# Mutations in a minibinder against the ovochymase-2 CUB domain

The target is the CUB domain of human ovochymase-2.

Target sequence: CSEQDVIVSGAEGKLHFPESLHLYYESKQRCVWTLLVPEEMHVLLSFSHLDVESCHHSYLSMYSLEDRPIGKFCGESLPSSILIGSNSLRLKFVSDATDNAARFNLTYKAL

Starting binder sequence: PIELEIIEQLSPDIYLVRDEDGEEHRVRIFADEQGEDFIAEDLETGEEREIDQFPVNSGIIVN

The two are predicted to dock like this:
């Protein structure tokens, strides 16, 4: 990942990390995405996979575009589907060298 | 790690929570200056704790 924000838009789609099928990656990761669905609709997130060993080394966080925290997830328990009260949110995935296999897979939809 | 039960969201960034002893606190949740961690500030004491997990529907887990 680069540190630059990646815009992901559309009425539905998928977001996952890592983008390739590598089992391991060699460096600390810091990835930022901005999800946008059509105006006047809301984002529904559903996780199909979340595998993070430690909340201090790896996590997936969610923000409003005003940088207000919405959620922070780690561990192996899948959160329930989340309805965001907006057409947008920012996602940030962080991992360090001690957890070089952390990953997630989610689907988003406009509702 | 300490779990705080969310009782009510008072504003976009302020929550009424109950600790393990049953005591209620008002906490403000914000991202730190580096944007890497979320912090829960107790509005009565000013104590800040790092948030480990922040489920959108039931509770906040802090260190």
């Amino acid at each position: 990942c680069s540190e630059q924000d990646v815009i992901v838009s559309g009425a539905e789609g998928k977001l996952h990390f890592p983008e390739s099928l590598h089992l391991y990656y060699e460096s600390k990761q810091r990835c930022v995405w901005t999800l946008l669905v059509p105006e006047e609709m809301h984002v529904l997130l559903s996780f199909s996979h979340l595998d993070v060993e430690s909340c201090h080394h790896s996590y997936l966080s969610m923000y409003s575009l005003e940088d207000r925290p919405i959620g922070k997830f780690c561990g192996e328990s899948l959160p329930s589907s989340i309805l965001i009260g907006s057409n947008s949110l920012r996602l940030k995935f962080v991992s360090d060298a001690t957890d070089n296999a952390a990953r997630f897979n989610l689907t988003y939809k406009a509702l | 790690p300490i779990e705080l039960e969310i009782i009510e969201q008072l504003s976009p960034d302020i929550y009424l929570v109950r600790d393990e002893d049953g005591e209620e606190h008002r906490v403000r949740i914000f991202a730190d200056e580096q944007g890497e961690d979320f912090i829960a500030e107790d509005l009565e004491t000013g104590e800040e704790r790092e948030i480990d997990q922040f489920p959108v529907n039931s509770g906040i887990i802090v260190n």

All structures and binding effects here are computed rather than measured, and they may be mistaken.

## Candidate 1: F38Y

What is the net effect on binding when the starting design takes on F38Y?

Prediction: A net loss. Binder Phe38, on strand 4, rests against target Ser61, Tyr63, Pro69 and Lys72. With tyrosine there, the binder cannot be placed reliably. The mutation adds only a hydroxyl, so the site may lack room or a partner for that polar group. The starting design stays.

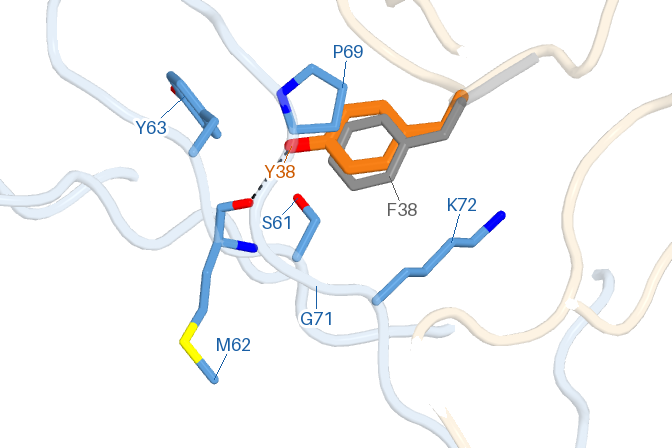
F38Y, with the old side chain in gray, the new one in orange, and target residues including Ser61, Tyr63, Pro69 and Lys72 in blue. Only one of the repeated predictions is pictured each time, with dashes for its possible hydrogen bonds; only those that persist from model to model count as bonds in the text.

## Candidate 2: F38T

Does F38T raise binding?

Prediction: It doesn't; it lowers it sharply. Threonine is short, polar and branched near the backbone, and probably cannot span the target surface that binder Phe38 covers. No dependable bound structure emerges, and the mutation is dropped.

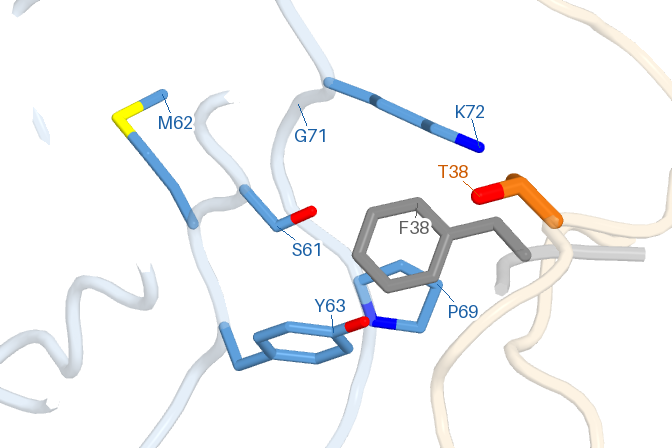
F38T beside target Ser61, Tyr63, Pro69 and Lys72.

## Candidate 3: I39V+I51L

Does I39V+I51L undermine what the best design so far does well?

Prediction: Yes, severely. Binder Ile39, on strand 4, has no lasting target contact, while loop residue Ile51 makes a backbone hydrogen bond to target Lys72. The candidate's placement is uncertain, and these contacts don't explain why such conservative mutations cost so much. Neither is kept.

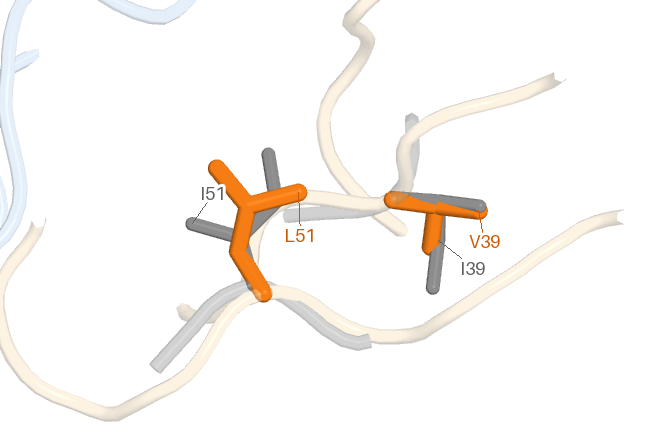
I39V+I51L laid onto the earlier design's pose, with no target residue close enough to draw.

## Candidate 4: F38N

Is the interaction with the target likely to be reinforced by F38N?

Prediction: No, it is likely much weakened. A small polar amide replaces the binder ring that lies against target Tyr63 and Pro69, leaving no credible pose. Together with the tyrosine and threonine results, this suggests that the site prefers a large, nonpolar side chain. Binder Phe38 stays.

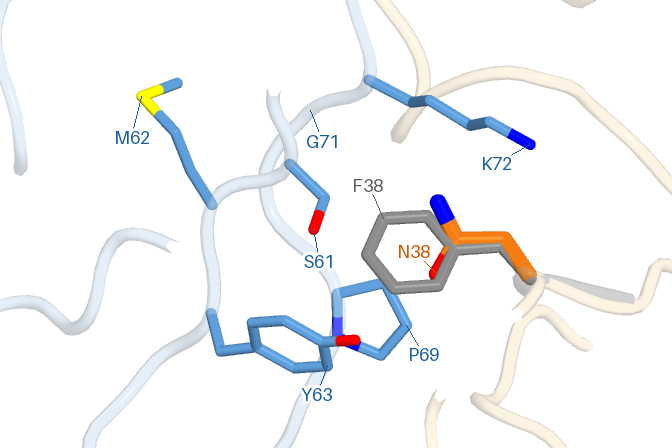
F38N superimposed on the earlier pose, near target Ser61, Tyr63, Pro69 and Lys72.

## Candidate 5: F30Y+E36S+Q53I+F54I

How does F30Y+E36S+Q53I+F54I alter the interaction between binder and target?

Prediction: The interaction is greatly diminished. Beforehand, binder Phe30 grazes target Pro69, and binder Glu36 forms a salt bridge with target Arg30. On binder strand 6, Gln53 meets target Cys55 and Cys74, while Phe54 lies along target Pro69 through Lys72. Serine cannot keep the salt bridge, but with no reliable structure and several mutations at once, the cause stays open. The candidate is set aside.

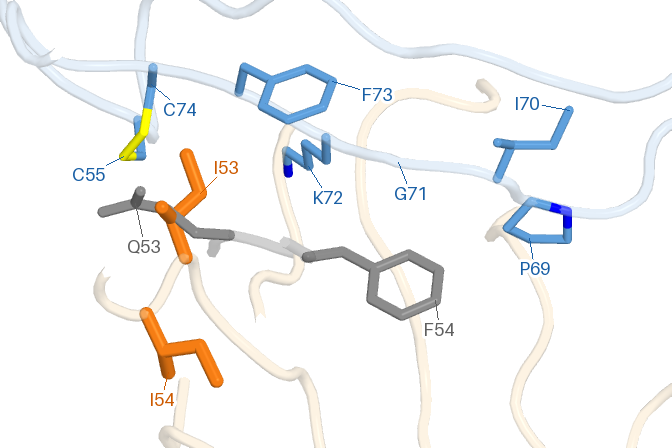
Q53I and F54I overlaid on the earlier pose, with target Cys55 and Pro69 through Cys74.

## Candidate 6: V56P

What is the net effect on binding of V56P?

Prediction: A net gain. Binder Val56, in the loop after strand 6, makes no consistent target contact, whereas proline settles against target Ile70, Gly71, Phe73 and Ile82. Its ring restricts the backbone and may hold the loop where it can cover this largely nonpolar patch. The candidate becomes the best design so far.

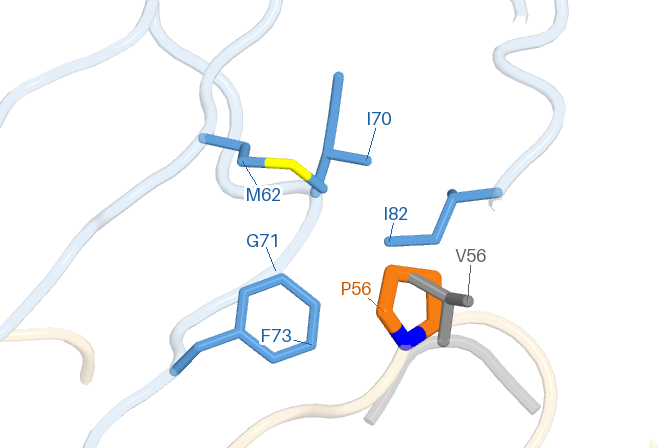
V56P with target Met62, Ile70, Gly71, Phe73 and Ile82.

## Candidate 7: F30L+A31T+E36R+D37R

Does F30L+A31T+E36R+D37R raise binding?

Prediction: It doesn't; binding falls steeply. Binder Phe30 and Ala31, on strand 3, only brush the target around Pro69. Binder Glu36 pairs with target Arg30, and binder Asp37 sits near target Lys72. Turning both acids into arginines could repel those positive residues, though the candidate has no trustworthy pose and the charge reversals are not tested alone. Nothing carries forward.

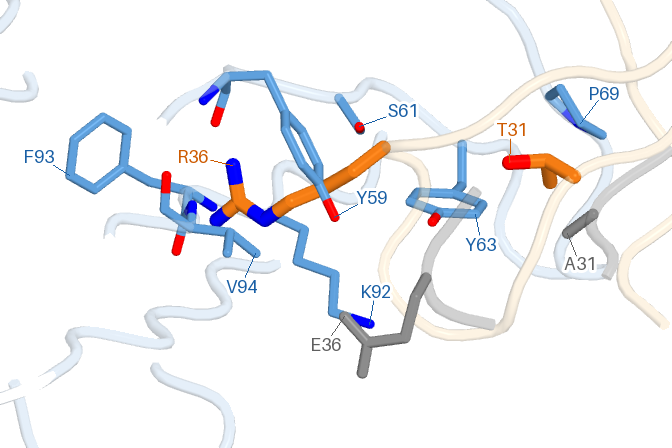
A31T and E36R placed on the earlier pose, near target Tyr59, Tyr63, Pro69 and Lys92.

## Candidate 8: E36A+F54Y

Does E36A+F54Y undermine what the best design so far achieves?

Prediction: Yes, it undermines it. Binder Ala36 keeps the backbone hydrogen bond to target Tyr59 but loses the salt bridge to target Arg30. Binder Tyr54 preserves phenylalanine's packing and its backbone hydrogen bond with target Lys72. The missing charge pair is a plausible cause, but the added hydroxyl could also matter. Both mutations are dropped.

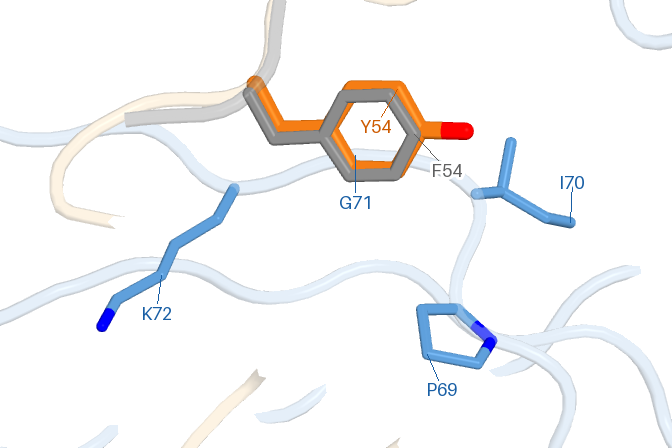
F54Y alongside target Pro69, Ile70, Gly71 and Lys72.

## Candidate 9: I29V+P55F

Is I29V+P55F likely to reinforce the interaction?

Prediction: Yes, it is likely reinforced. Binder position 29, on strand 3, rests on target Pro69 with either side chain. On binder strand 6, Pro55 only skims target Lys72 and Phe73, whereas the new phenylalanine lies against target Phe73 and Pro79. That added nonpolar contact may explain the gain, although neither mutation is isolated. Both enter the best design so far.

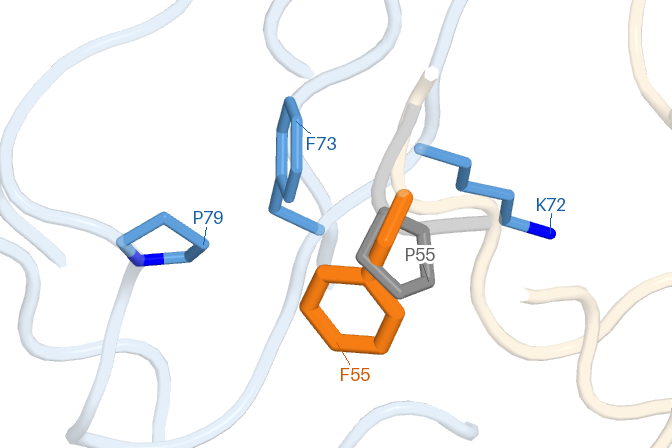
P55F with target Lys72, Phe73 and Pro79.

## Candidate 10: I51Y+D52E+Q53M+P56I

How does I51Y+D52E+Q53M+P56I alter the interaction?

Prediction: It is heavily diminished. The mutations lie in and around binder strand 6, where Ile51 hydrogen-bonds to target Lys72, Asp52 makes only glancing contact, and Gln53 covers target Cys55 and Cys74. Replacing binder Pro56 may also loosen the loop over target Phe73 and Ile82. The new contacts cannot be established, and the candidate is discarded.

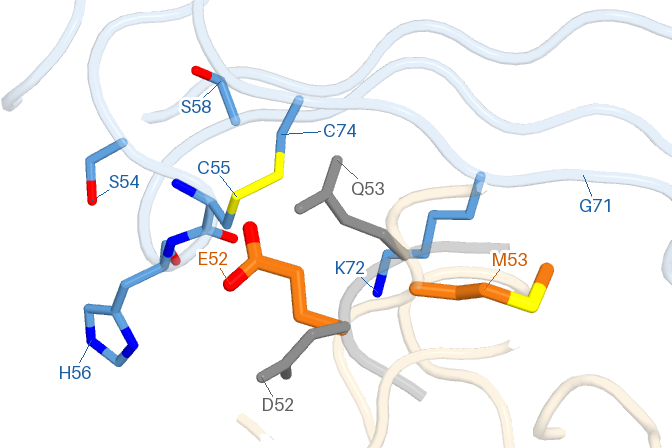
D52E and Q53M mapped onto the earlier pose, near target Cys55, His56, Lys72 and Cys74.

## Candidate 11: F54N+P56Y

What is the net effect on binding when the best design so far acquires F54N+P56Y?

Prediction: A large net loss. Binder Phe54 and Pro56 cover adjoining target surface around Ile70 and Gly71. Asparagine may be too polar for it, and tyrosine too bulky to stand in for proline, but no convincing complex is available to check either idea. Neither mutation is retained.

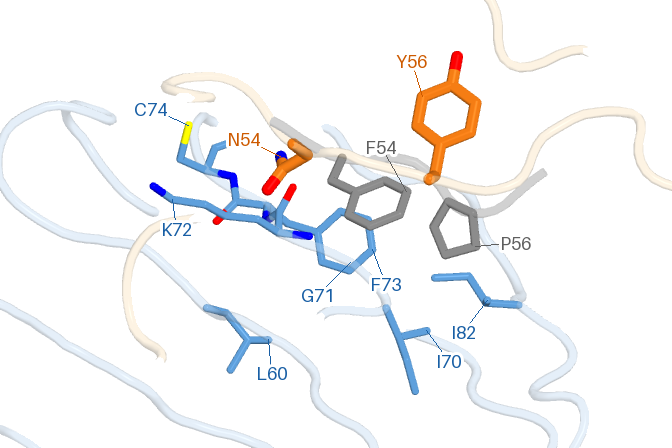
F54N+P56Y laid over the earlier pose, with target Ile70, Gly71, Lys72, Phe73 and Ile82.

## Candidate 12: V29L+A31L+D52E+F54I

Does V29L+A31L+D52E+F54I raise binding?

Prediction: It does. Binder Leu29 keeps the contact with target Pro69. Two marginal binder positions now engage, presumably through longer reach: Leu31 lies against target Asp67, and Glu52 against target Cys55. The smaller binder Ile54 gives up target Pro69 and Ile70 but retains Gly71, Lys72 and the hydrogen bond between backbones.

Elsewhere, binder Glu36 gains a backbone hydrogen bond to target Lys92, binder Pro12 loses one to target Arg68, and binder Pro56 leaves target Ile70. No single mutation can take the credit, and all four join the best design so far. D52E and F54I also occur in much poorer candidates, so a group's result is no verdict on each member.

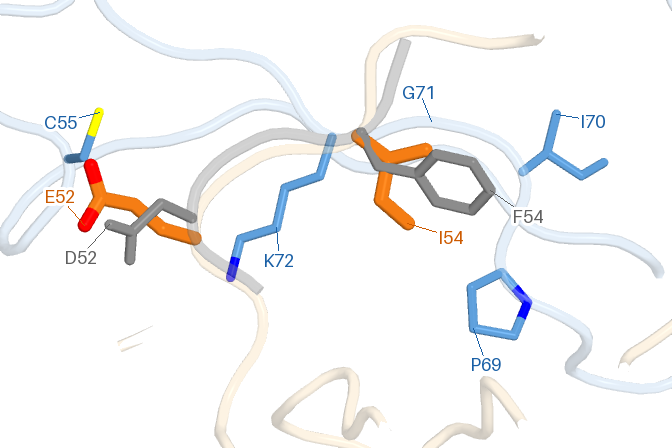
D52E and F54I with target Cys55 and Pro69 through Lys72.

## Candidate 13: D13R+F30L

Does D13R+F30L undermine what the best design so far does well?

Prediction: Yes, badly. Binder loop residue Asp13 lightly touches target Arg68, as binder Phe30 does target Pro69. Such faint contacts hardly explain the result, and the candidate's position is unresolved. Repulsion between arginines is possible, as is a role for the phenylalanine in the binder's own fold. Both mutations are rejected.

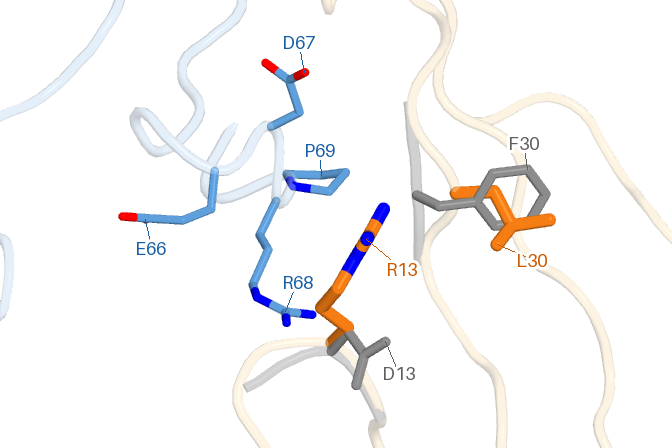
D13R+F30L superimposed on the earlier pose, beside target Glu66, Asp67, Arg68 and Pro69.

## Candidate 14: F30W+G35S+F38N+E52Q

Is the interaction likely to be reinforced by F30W+G35S+F38N+E52Q?

Prediction: No, it is likely far weaker. Binder Phe30 is peripheral, but binder Gly35 makes a backbone hydrogen bond to target Lys92, and binder Glu52 meets target Cys55. The candidate has no dependable pose. F38N is very damaging alone in candidate 4, so losing that ring may be explanation enough, though the others could contribute. None is kept.

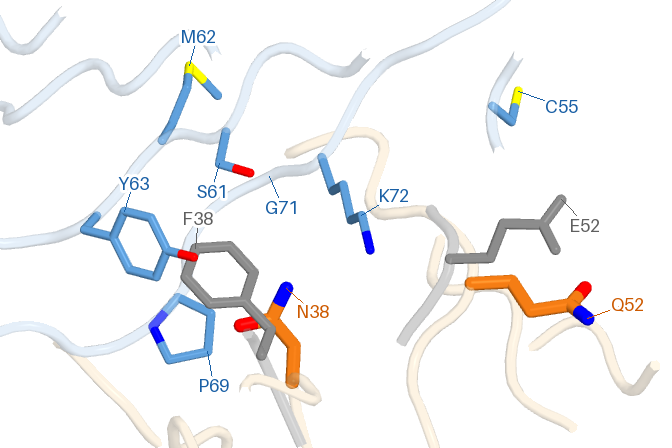
F38N and E52Q with target Cys55, Ser61, Tyr63, Pro69 and Lys72.

## Candidate 15: L31Y+Q53W

How does L31Y+Q53W alter the interaction between binder and target?

Prediction: It is sharply diminished. Binder Leu31 rests on target Asp67, and binder Gln53 on target Cys55 and Cys74. Large aromatic rings may crowd either site, though the new arrangement is too uncertain to tell. The best design so far stands.

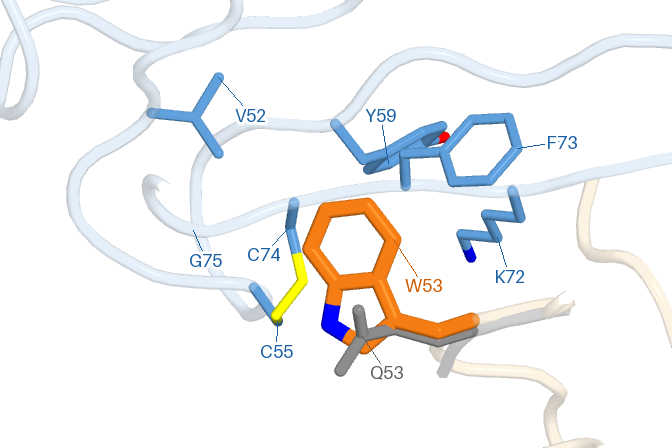
Q53W overlaid on the earlier pose, near target Cys55, Tyr59, Lys72 and Cys74.

## Candidate 16: L29I+Q34D+Q53I+P56V

What is the net effect on binding of L29I+Q34D+Q53I+P56V?

Prediction: A large net loss. Binder Leu29 contacts target Pro69, while binder loop residue Gln34 has no regular target partner. P56V reverses the favorable mutation of candidate 6, and Q53I again replaces the glutamine over target Cys55 and Cys74. Both are reasonable suspects, but no reliable structure supports a choice. The candidate is dropped.

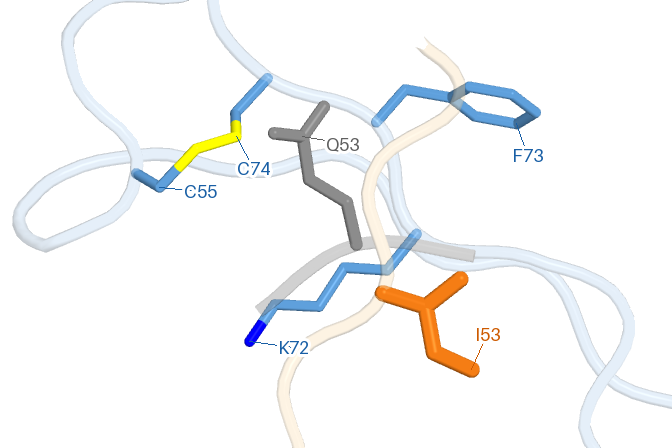
Q53I with target Cys55, Lys72, Phe73 and Cys74.

## Candidate 17: L29V+I54F

Does L29V+I54F raise binding?

Prediction: It doesn't; binding is about flat. Binder Val29 still meets target Pro69, and binder Phe54 recovers target Pro69 and Ile70. Binder Pro12 regains its hydrogen bond to target Arg68, and binder Phe55 reaches target Pro79. In exchange, binder Gly35 and Glu36 lose their backbone hydrogen bonds to target Lys92, and binder Pro56 leaves target Gly71. The changes appear to cancel, and the mutations are not adopted.

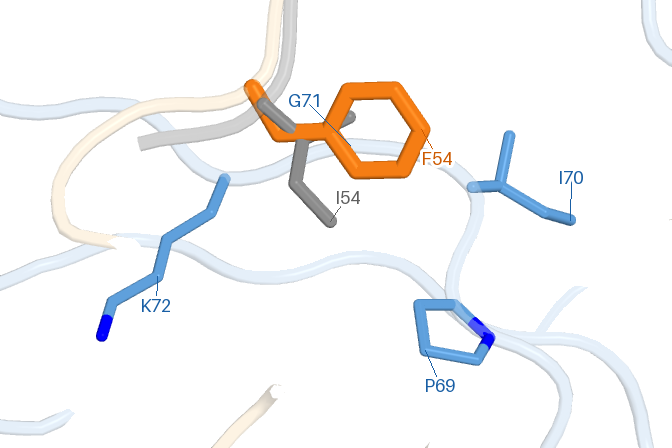
I54F alongside target Pro69, Ile70, Gly71 and Lys72.

## Candidate 18: D37E

Does D37E undermine what the best design so far achieves?

Prediction: No, it roughly keeps pace. Binder Asp37, on strand 4, has no persistent target contact, while the longer glutamate forms a salt bridge with target Lys72. The cost of shedding water and ordering two flexible side chains may offset the attraction. Aspartate stays.

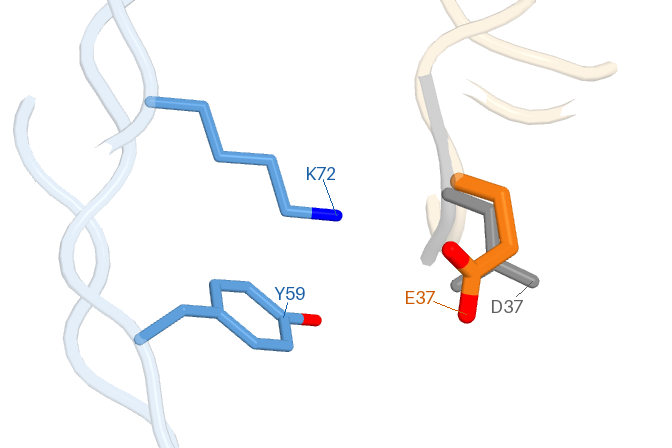
D37E with target Tyr59 and Lys72.

## The overall best design

Candidate 12 is the overall best. It differs from the start by I29L+A31L+D52E+F54I+P55F+V56P, is predicted to bind far better, and has a confidently modelled interface.

Final binder sequence: PIELEIIEQLSPDIYLVRDEDGEEHRVRLFLDEQGEDFIAEDLETGEEREIEQIFPNSGIIVN

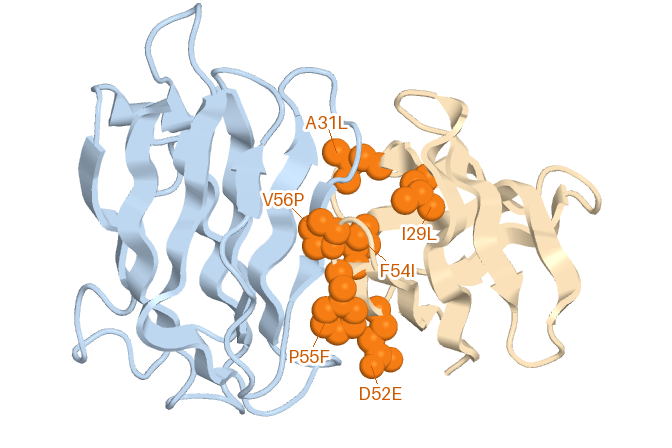
The whole final complex, with the target in pale blue, the binder in pale orange, and side chains that differ from the start as orange spheres.

## What this target wants from a binder

The predictions favor phenylalanine at binder position 38, against target Ser61, Tyr63, Pro69 and Lys72. They also favor a nonpolar run at binder positions 54 to 56: isoleucine or phenylalanine at 54, with its backbone bonded to target Lys72; phenylalanine at 55, on target Phe73; and proline at 56, on target Gly71, Phe73 and Ile82. Only the proline's gain is shown by a single mutation.

Around these, the favored binder has aliphatic side chains at 29 and 31, facing target Pro69 and Asp67, and places Glu52 and Gln53 against target Cys55. Binder Gly35 and Glu36 make backbone hydrogen bonds to target Lys92, as binder Ile51 does to target Lys72. Either acidic residue serves at binder position 37.

The predictions argue against tyrosine, threonine or asparagine at binder position 38. They also disfavor every candidate that replaces binder Phe30, Glu36, Ile51, Gln53 or Pro56, or that adds arginine near the target's positive residues, although those warnings rest on mutations made in combination.